# Redesigning a nanobody against an HPt domain

The target is an HPt (histidine-containing phosphotransfer) domain-containing protein from an unclassified Mucilaginibacter.

Target sequence: MNANKPYDLTTIYAISDNNPEFLEKLLLVFTDAVSADIISLKAAANDNNWPEVGQLAHKIKPSLSHFGITSLTDVIRGLEHNSGTDSAYLKAMVNQLDNVMGNVLMGLKEEFPAVFK

Starting nanobody, numbered sequentially along the chain: QVQLVESGGGLVQAGGSLRLSCAASGFTDDILFTAWYRQAPGKEREWVAAIWPEDGRERYADSVKGRFTISRDNAKNTVYLQMNSLKPEDTAVYYCNVFADSPRASEYDYWGQGTQVTVSA

A model of the two together, with the target as the first chain:
Amino acid sequence: MNANKPYDLTTIYAISDNNPEFLEKLLLVFTDAVSADIISLKAAANDNNWPEVGQLAHKIKPSLSHFGITSLTDVIRGLEHNSGTDSAYLKAMVNQLDNVMGNVLMGLKEEFPAVFK
Amino acid sequence: QVQLVESGGGLVQAGGSLRLSCAASGFTDDILFTAWYRQAPGKEREWVAAIWPEDGRERYADSVKGRFTISRDNAKNTVYLQMNSLKPEDTAVYYCNVFADSPRASEYDYWGQGTQVTVSA
Repeated sequence: MNANKPYDLTTIYAISDNNPEFLEKLLLVFTDAVSADIISLKAAANDNNWPEVGQLAHKIKPSLSHFGITSLTDVIRGLEHNSGTDSAYLKAMVNQLDNVMGNVLMGLKEEFPAVFK
Repeated sequence: QVQLVESGGGLVQAGGSLRLSCAASGFTDDILFTAWYRQAPGKEREWVAAIWPEDGRERYADSVKGRFTISRDNAKNTVYLQMNSLKPEDTAVYYCNVFADSPRASEYDYWGQGTQVTVSA
């Protein structure tokens, strides 16, 4: 799964310098933190708590850059700055975030099976 | 409370030098790495350099290799970016980033507010 991956680990590889212990730590911290934040973001959206959705989107946004998840750039900005946006549209954006992140997590487990099991 | 404070930005002529500082305080978790990113107007934020405090390993983006040097002063808990042979293309806001070892996934990815570097022709 090369050219169509939902993430780009070029920066993470450059930083870890092919050190498997460093790479494992970065992957585990990222996936644990993002999974927890997505769960919280979905719960906030189900409660129509759009300020909380915005705070969680703000928190998640820099990590998406680290892991080269560029397909979510507009989605995460829209969820962060959500005042005045129709709630049905925002919920569709939450679904898109969840779907892409699910694909990211699945792809990481496939590429690094020893790290995640 | 965690704080990252960047300093050392400014205006410099092409071919000149600047040294950026990132002073870190308030961390209770171990720091995995400290990095510099930059963002030019109308562009996406891009990685520049990183240092791992435990073994002092340094890494650089290809665009700055040989011109920029990242270093750490353990006594001051401060990371530096020495920027030499500056080009107009290096004009950007430079951000300090700390990635912490947070096994409980509470807060792990910290960013400073940025310092402006402007390189004139």

Every structure here is a computed model, and every binding outcome is a prediction drawn from such models, not a measurement.

## Positions across the CDR loops

The first design changes the nanobody's CDR2 and CDR3 with D55Y/S106R. Neither original residue has a known partner, because the model cannot reliably place the starting nanobody on the target. The two designs are about equal by the score. The placement stays uncertain, and the starting sequence remains the incumbent, the design to beat.

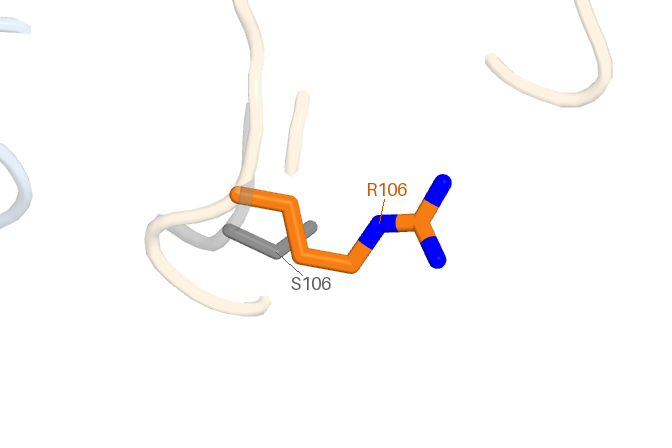
S106R, with no target residue near enough to draw; close-ups show the old side chain in gray, the new one in orange and target residues in blue. Throughout, dashed lines are the polar contacts of just the one model drawn; the text goes by what most predictions agree on, which may be fewer bonds.

F33Q/Y108V replaces aromatic residues in CDR1 and CDR3, again with no dependable contacts to go on. The pair is predicted to diminish binding. No clear pose emerges, so neither mutation can be singled out.

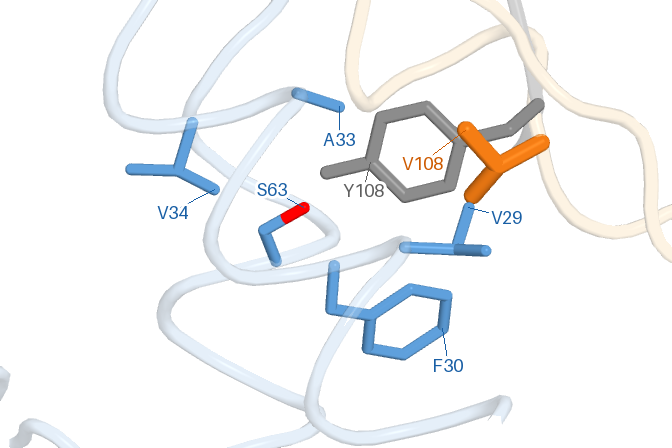
Y108V with target V29, F30, A33, V34 and S63.

S106D puts a negative charge in CDR3, in place of a serine with no established partner. Predicted binding is essentially unchanged, and the nanobody still has no settled position.

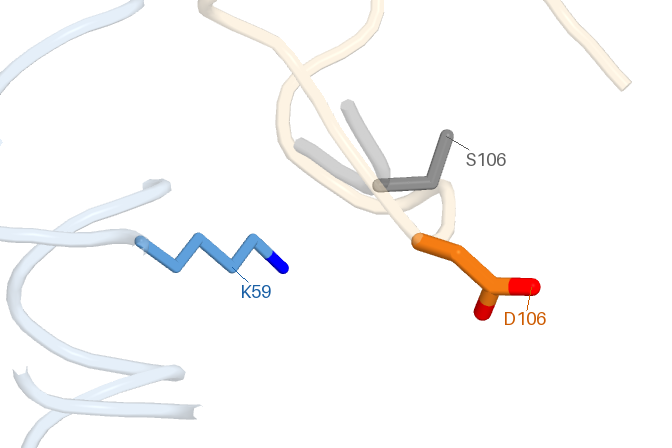
S106D with target K59.

D55S/N97W removes a CDR2 charge and adds a bulky ring to CDR3, both at sites with unknown contacts. This design is less likely to bind, by the model. Its pose is too uncertain to explain why.

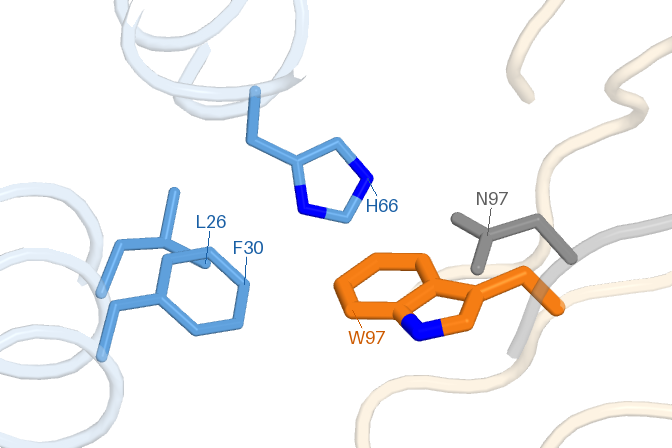
N97W with target L26, F30 and H66.

W52R exchanges a CDR2 tryptophan, also without defined contacts, for arginine. It is predicted to boost binding greatly and becomes the incumbent. The nanobody now sits in a well-defined position, with R52 hydrogen bonding to the backbone of target I15 and S16 and lying against F22. Arginine probably suits this spot because its tip can donate hydrogen bonds to backbone carbonyls while its long stem covers nonpolar surface.

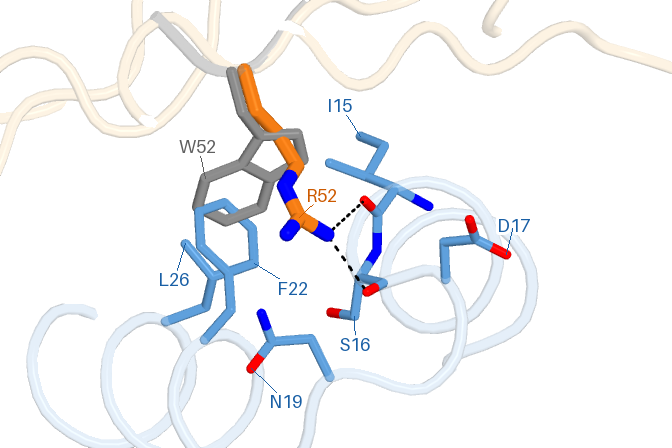
W52R with target I15, S16, D17, N19, F22 and L26.

## CDR1 and CDR3 along the target's helices

L32G/F99Y, made on the W52R incumbent, alters two hydrophobic residues. CDR1's L32 rests against target F22, K25 and L26, and CDR3's F99 against L26, V29 and H66. The design is far inferior by the score, and the defined pose disappears. Glycine gives up leucine's side chain and tyrosine brings a hydroxyl to a largely nonpolar surface; either could be responsible.

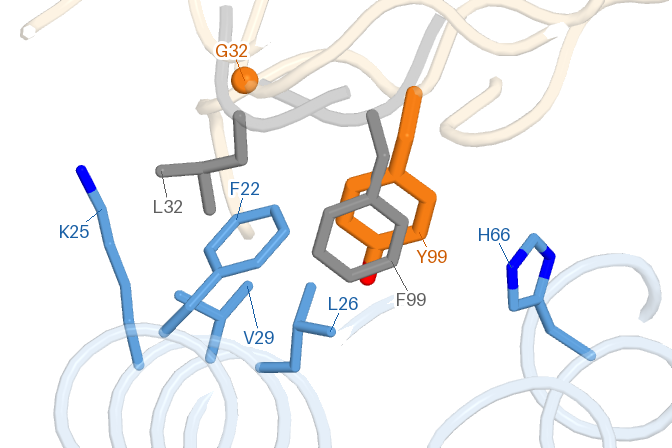
L32G/F99Y with target F22, K25, L26, V29 and H66.

L32F alone enlarges the side chain that meets target F22, K25 and L26. It is predicted to diminish binding sharply. The ring keeps those partners and reaches V29, but the nanobody's D101 loses its salt bridge to target K25. The extra bulk may disturb that neighboring pair, so touching more of the target need not help.

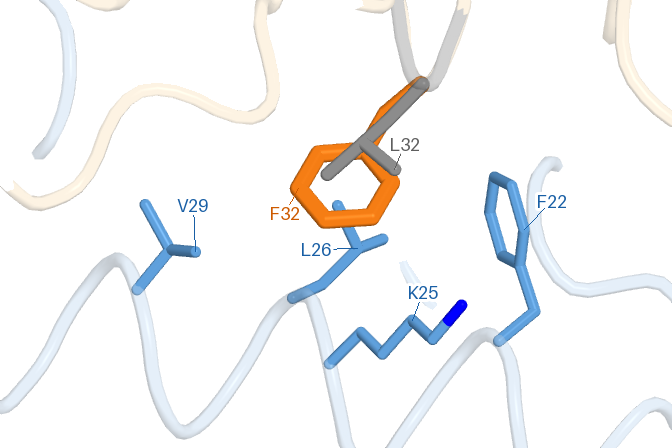
L32F with target F22, K25, L26 and V29.

S106D returns, now in a complex where the serine just grazes target K59. The design is about as likely to bind as the incumbent, by the model, and is not kept. Aspartate also only brushes the lysine, which suggests that the opposite charges are not placed to pair well.

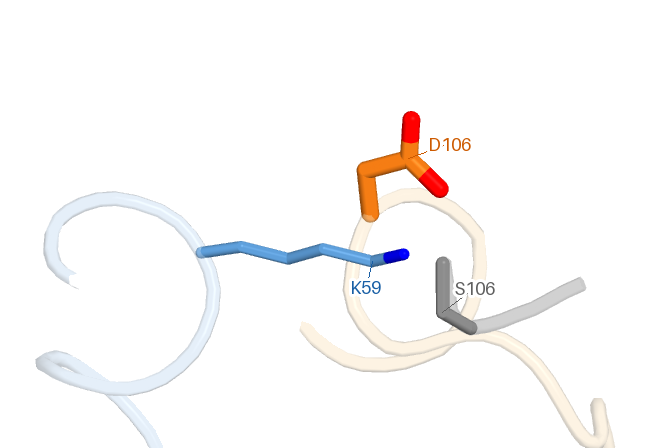
S106D with target K59, the old binder superimposed on the new pose.

F33A strips the ring from a CDR1 residue that contacts target I15, F22, L26 and H66. The result is far less likely to bind, by the model, and can no longer be placed reliably. The ring probably anchors the loop by filling space among these side chains, which a methyl group cannot do.

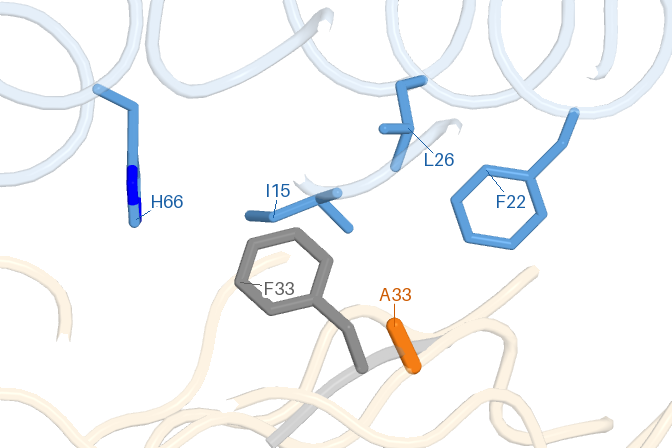
F33A with target I15, F22, L26 and H66.

L32I offers target F22, K25 and L26 an isomer of the leucine they already touch. It is inferior by the score. Isoleucine keeps the same partners, so the contacts do not explain the drop. Its branch lies closer to the backbone, and together with L32F this suggests that the site is sensitive to shape as well as hydrophobicity.

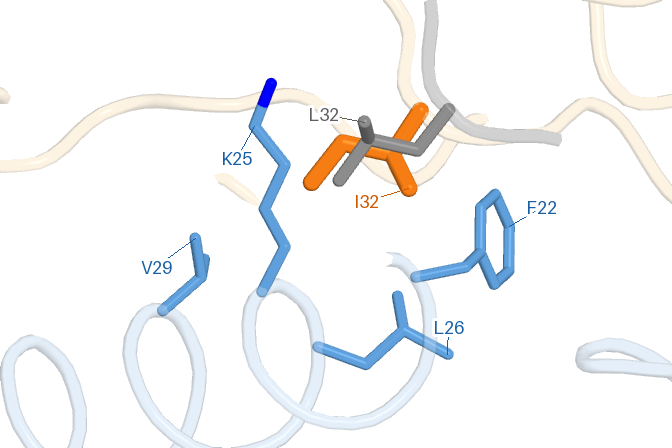
L32I with target F22, K25, L26 and V29.

A100D adds a charge at a CDR3 alanine that only skims target V29. The mutation is predicted to diminish binding. The contact remains marginal and offers no clear explanation, although a carboxylate gains little beside a valine.

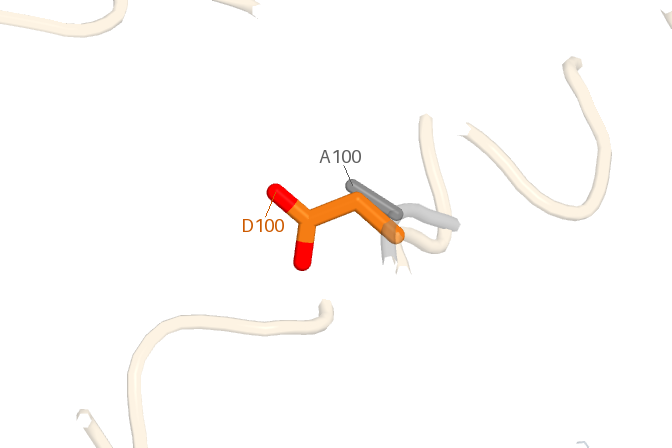
A100D, with no target residue near enough to draw.

L32M/F33E changes the neighboring CDR1 residues that together cover target I15, F22, K25, L26 and H66. By the score it is greatly inferior, and no dependable pose remains. Burying glutamate among nonpolar residues is likely to be costly, though methionine's share of the loss is unknown.

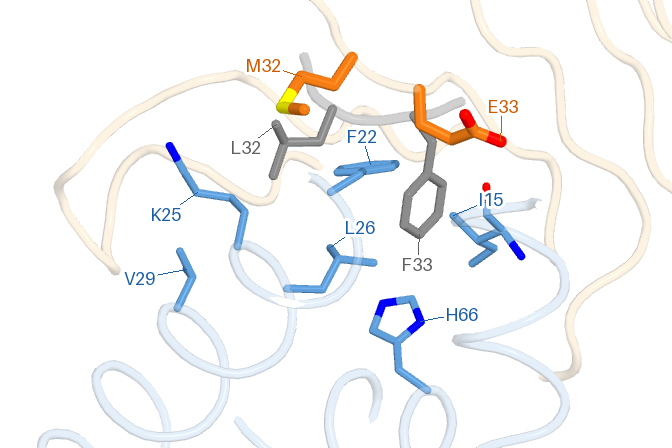
L32M/F33E with target I15, F22, K25, L26, V29 and H66.

## The hydrophobic patch and its edges

A105P places proline in CDR3, where the alanine makes no lasting contact with the target. The design is much more likely to bind, by the model, and takes over as the incumbent. P105 touches target A36, and the nanobody's framework residue E44 gains a contact with target T73. Proline restricts the backbone, so it may hold the loop in a shape that fits while adding a little nonpolar surface.

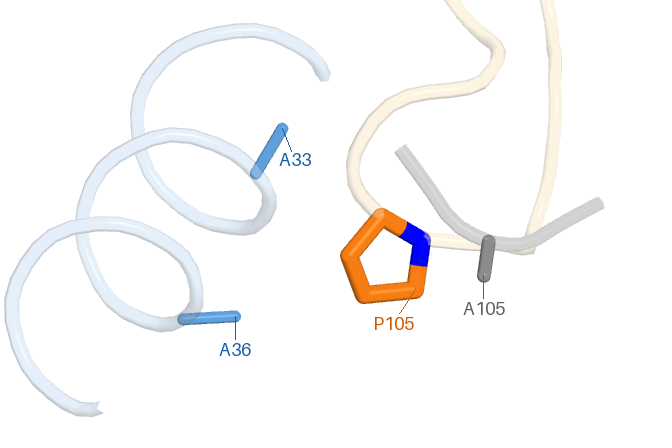
A105P with target A33 and A36.

F33H/R57D is made on the W52R/A105P incumbent. F33 sits among target I15, F22, L26 and H66, while CDR2's R57 forms a salt bridge with target D17. The pair is predicted to diminish binding severely, and the pose becomes uncertain. Histidine is smaller and more polar than phenylalanine, and aspartate would repel D17, so both are plausible causes.

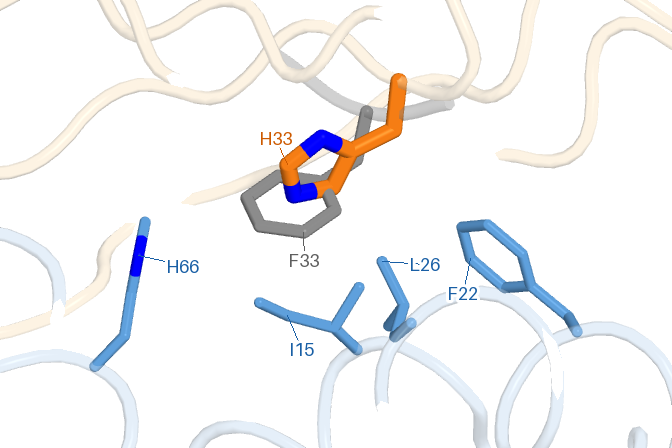
F33H with target I15, F22, L26 and H66.

R57K/F99P changes the arginine paired with target D17 and the ring that covers L26, V29 and H66. This design is far inferior by the score. Lysine preserves the salt bridge, but P99 trades the ring's partners for target F30. The nanobody's L32 also shifts from target F22 to V29, and its D109 loses a hydrogen bond to target S63. These shifts suggest that proline distorts CDR3, although neither mutation is tested alone.

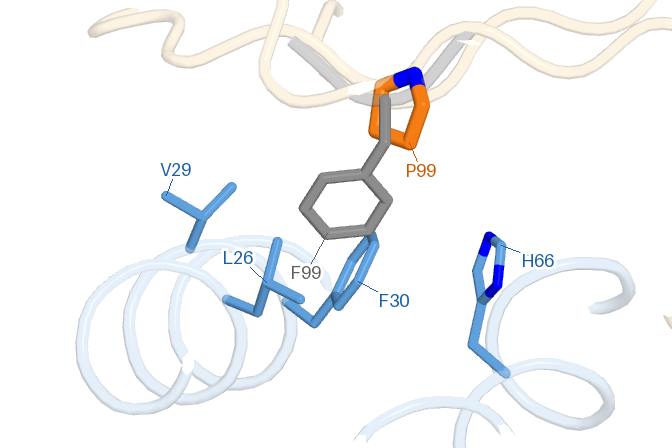
F99P with target L26, V29, F30 and H66.

D30N/R104D changes a CDR1 residue and a CDR3 residue, neither of which touches the target consistently. It is predicted to boost binding and becomes the incumbent. The new residues make no steady contact either, but the nanobody's D101 now also lies against target V29. The benefit may come indirectly from loop shape or charge, and cannot be assigned to one mutation.

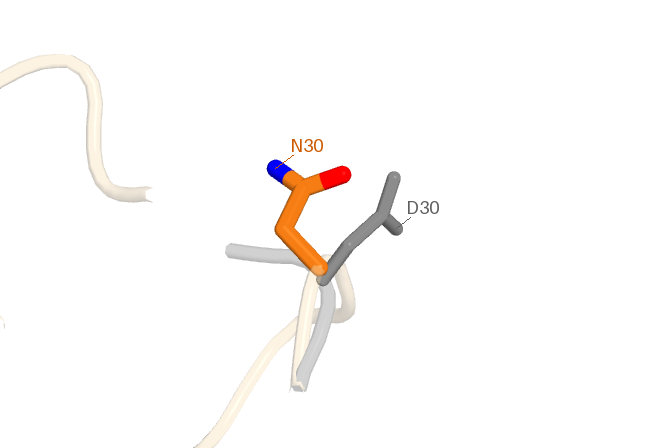
D30N, with no target residue near enough to draw.

## Contacts with target K25, K59 and S63

L32F/Y108V builds on W52R/A105P with D30N/R104D. L32 meets target F22, K25 and L26, while Y108 lies over V29 and A33 and hydrogen bonds to S63. The design is much less likely to bind, by the model. F32 again extends to V29, and V108 keeps the nonpolar contacts but loses the hydrogen bond.

Elsewhere, the nanobody's N97 gains a hydrogen bond to target H66, F99 moves from H66 to F30, and P105 reaches A36. Its E44 and D101 lose touch with target T70 and V29, respectively. Since L32F was already very costly alone, the valine's contribution is unclear.

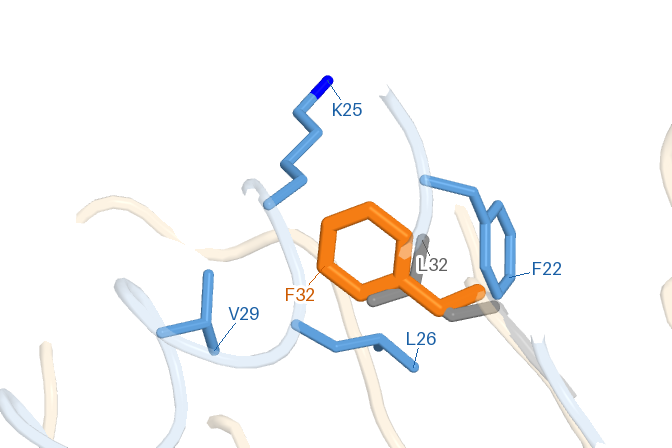
L32F with target F22, K25, L26 and V29.

L32H/S106D alters the leucine against target F22, K25 and L26, along with a serine that now has a backbone hydrogen bond to target K59. It is predicted to diminish binding greatly, and the model no longer settles on a pose. S106D made little difference in earlier backgrounds, so the polar histidine at a hydrophobic site is the likelier cause.

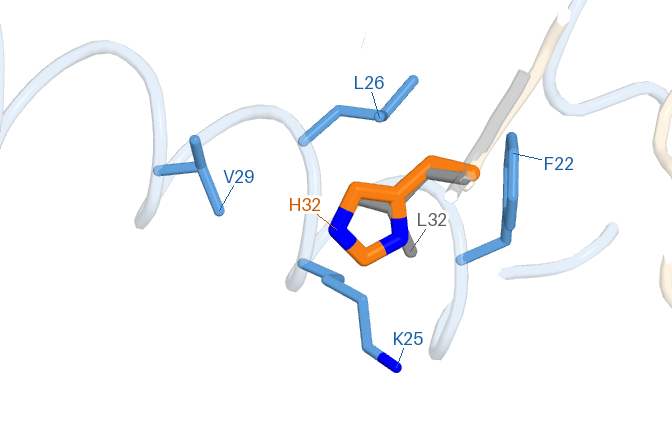
L32H with target F22, K25, L26 and V29.

## What this target wants from a binder

The best design overall carries D30N/W52R/R104D/A105P. It is far superior to the start by the score and has a confidently modeled interface.

Final sequence: QVQLVESGGGLVQAGGSLRLSCAASGFTDNILFTAWYRQAPGKEREWVAAIRPEDGRERYADSVKGRFTISRDNAKNTVYLQMNSLKPEDTAVYYCNVFADSPDPSEYDYWGQGTQVTVSA

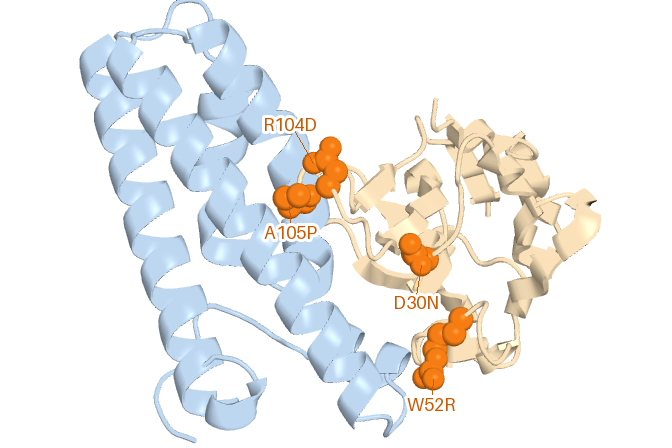
The whole final complex, with the target in pale blue, the binder in pale orange and side chains that differ from the start as orange spheres.

The predictions favor closely fitted hydrophobic side chains over target I15, F22, L26, V29 and H66. The nanobody supplies leucine at 32, phenylalanine at 33 and, with less direct evidence, phenylalanine at 99. Proline is favored at 105, which in the final model rests on target A33.

Around that patch, the predictions favor polar groups with definite partners. The nanobody's R52 hydrogen bonds to the backbone of target I15 and S16, its R57 and R59 pair with D17, and its D101 pairs with K25. Its Y108 and D109 hydrogen bond to target S63. Framework residues extend the modeled interface: W47 covers target T11, A14 and I15, Y37 and W111 meet H66, and E44 reaches T70 and T73. N30 and D104 are supported only as a pair.

The predictions argue against reshaping L32, shrinking F33 or placing aspartate at 100, and adding a charge at 106 shows no benefit. Polar residues at 32 or 33, charge reversal at 57, proline at 99 and valine at 108 also look unfavorable, though each appears only alongside another mutation.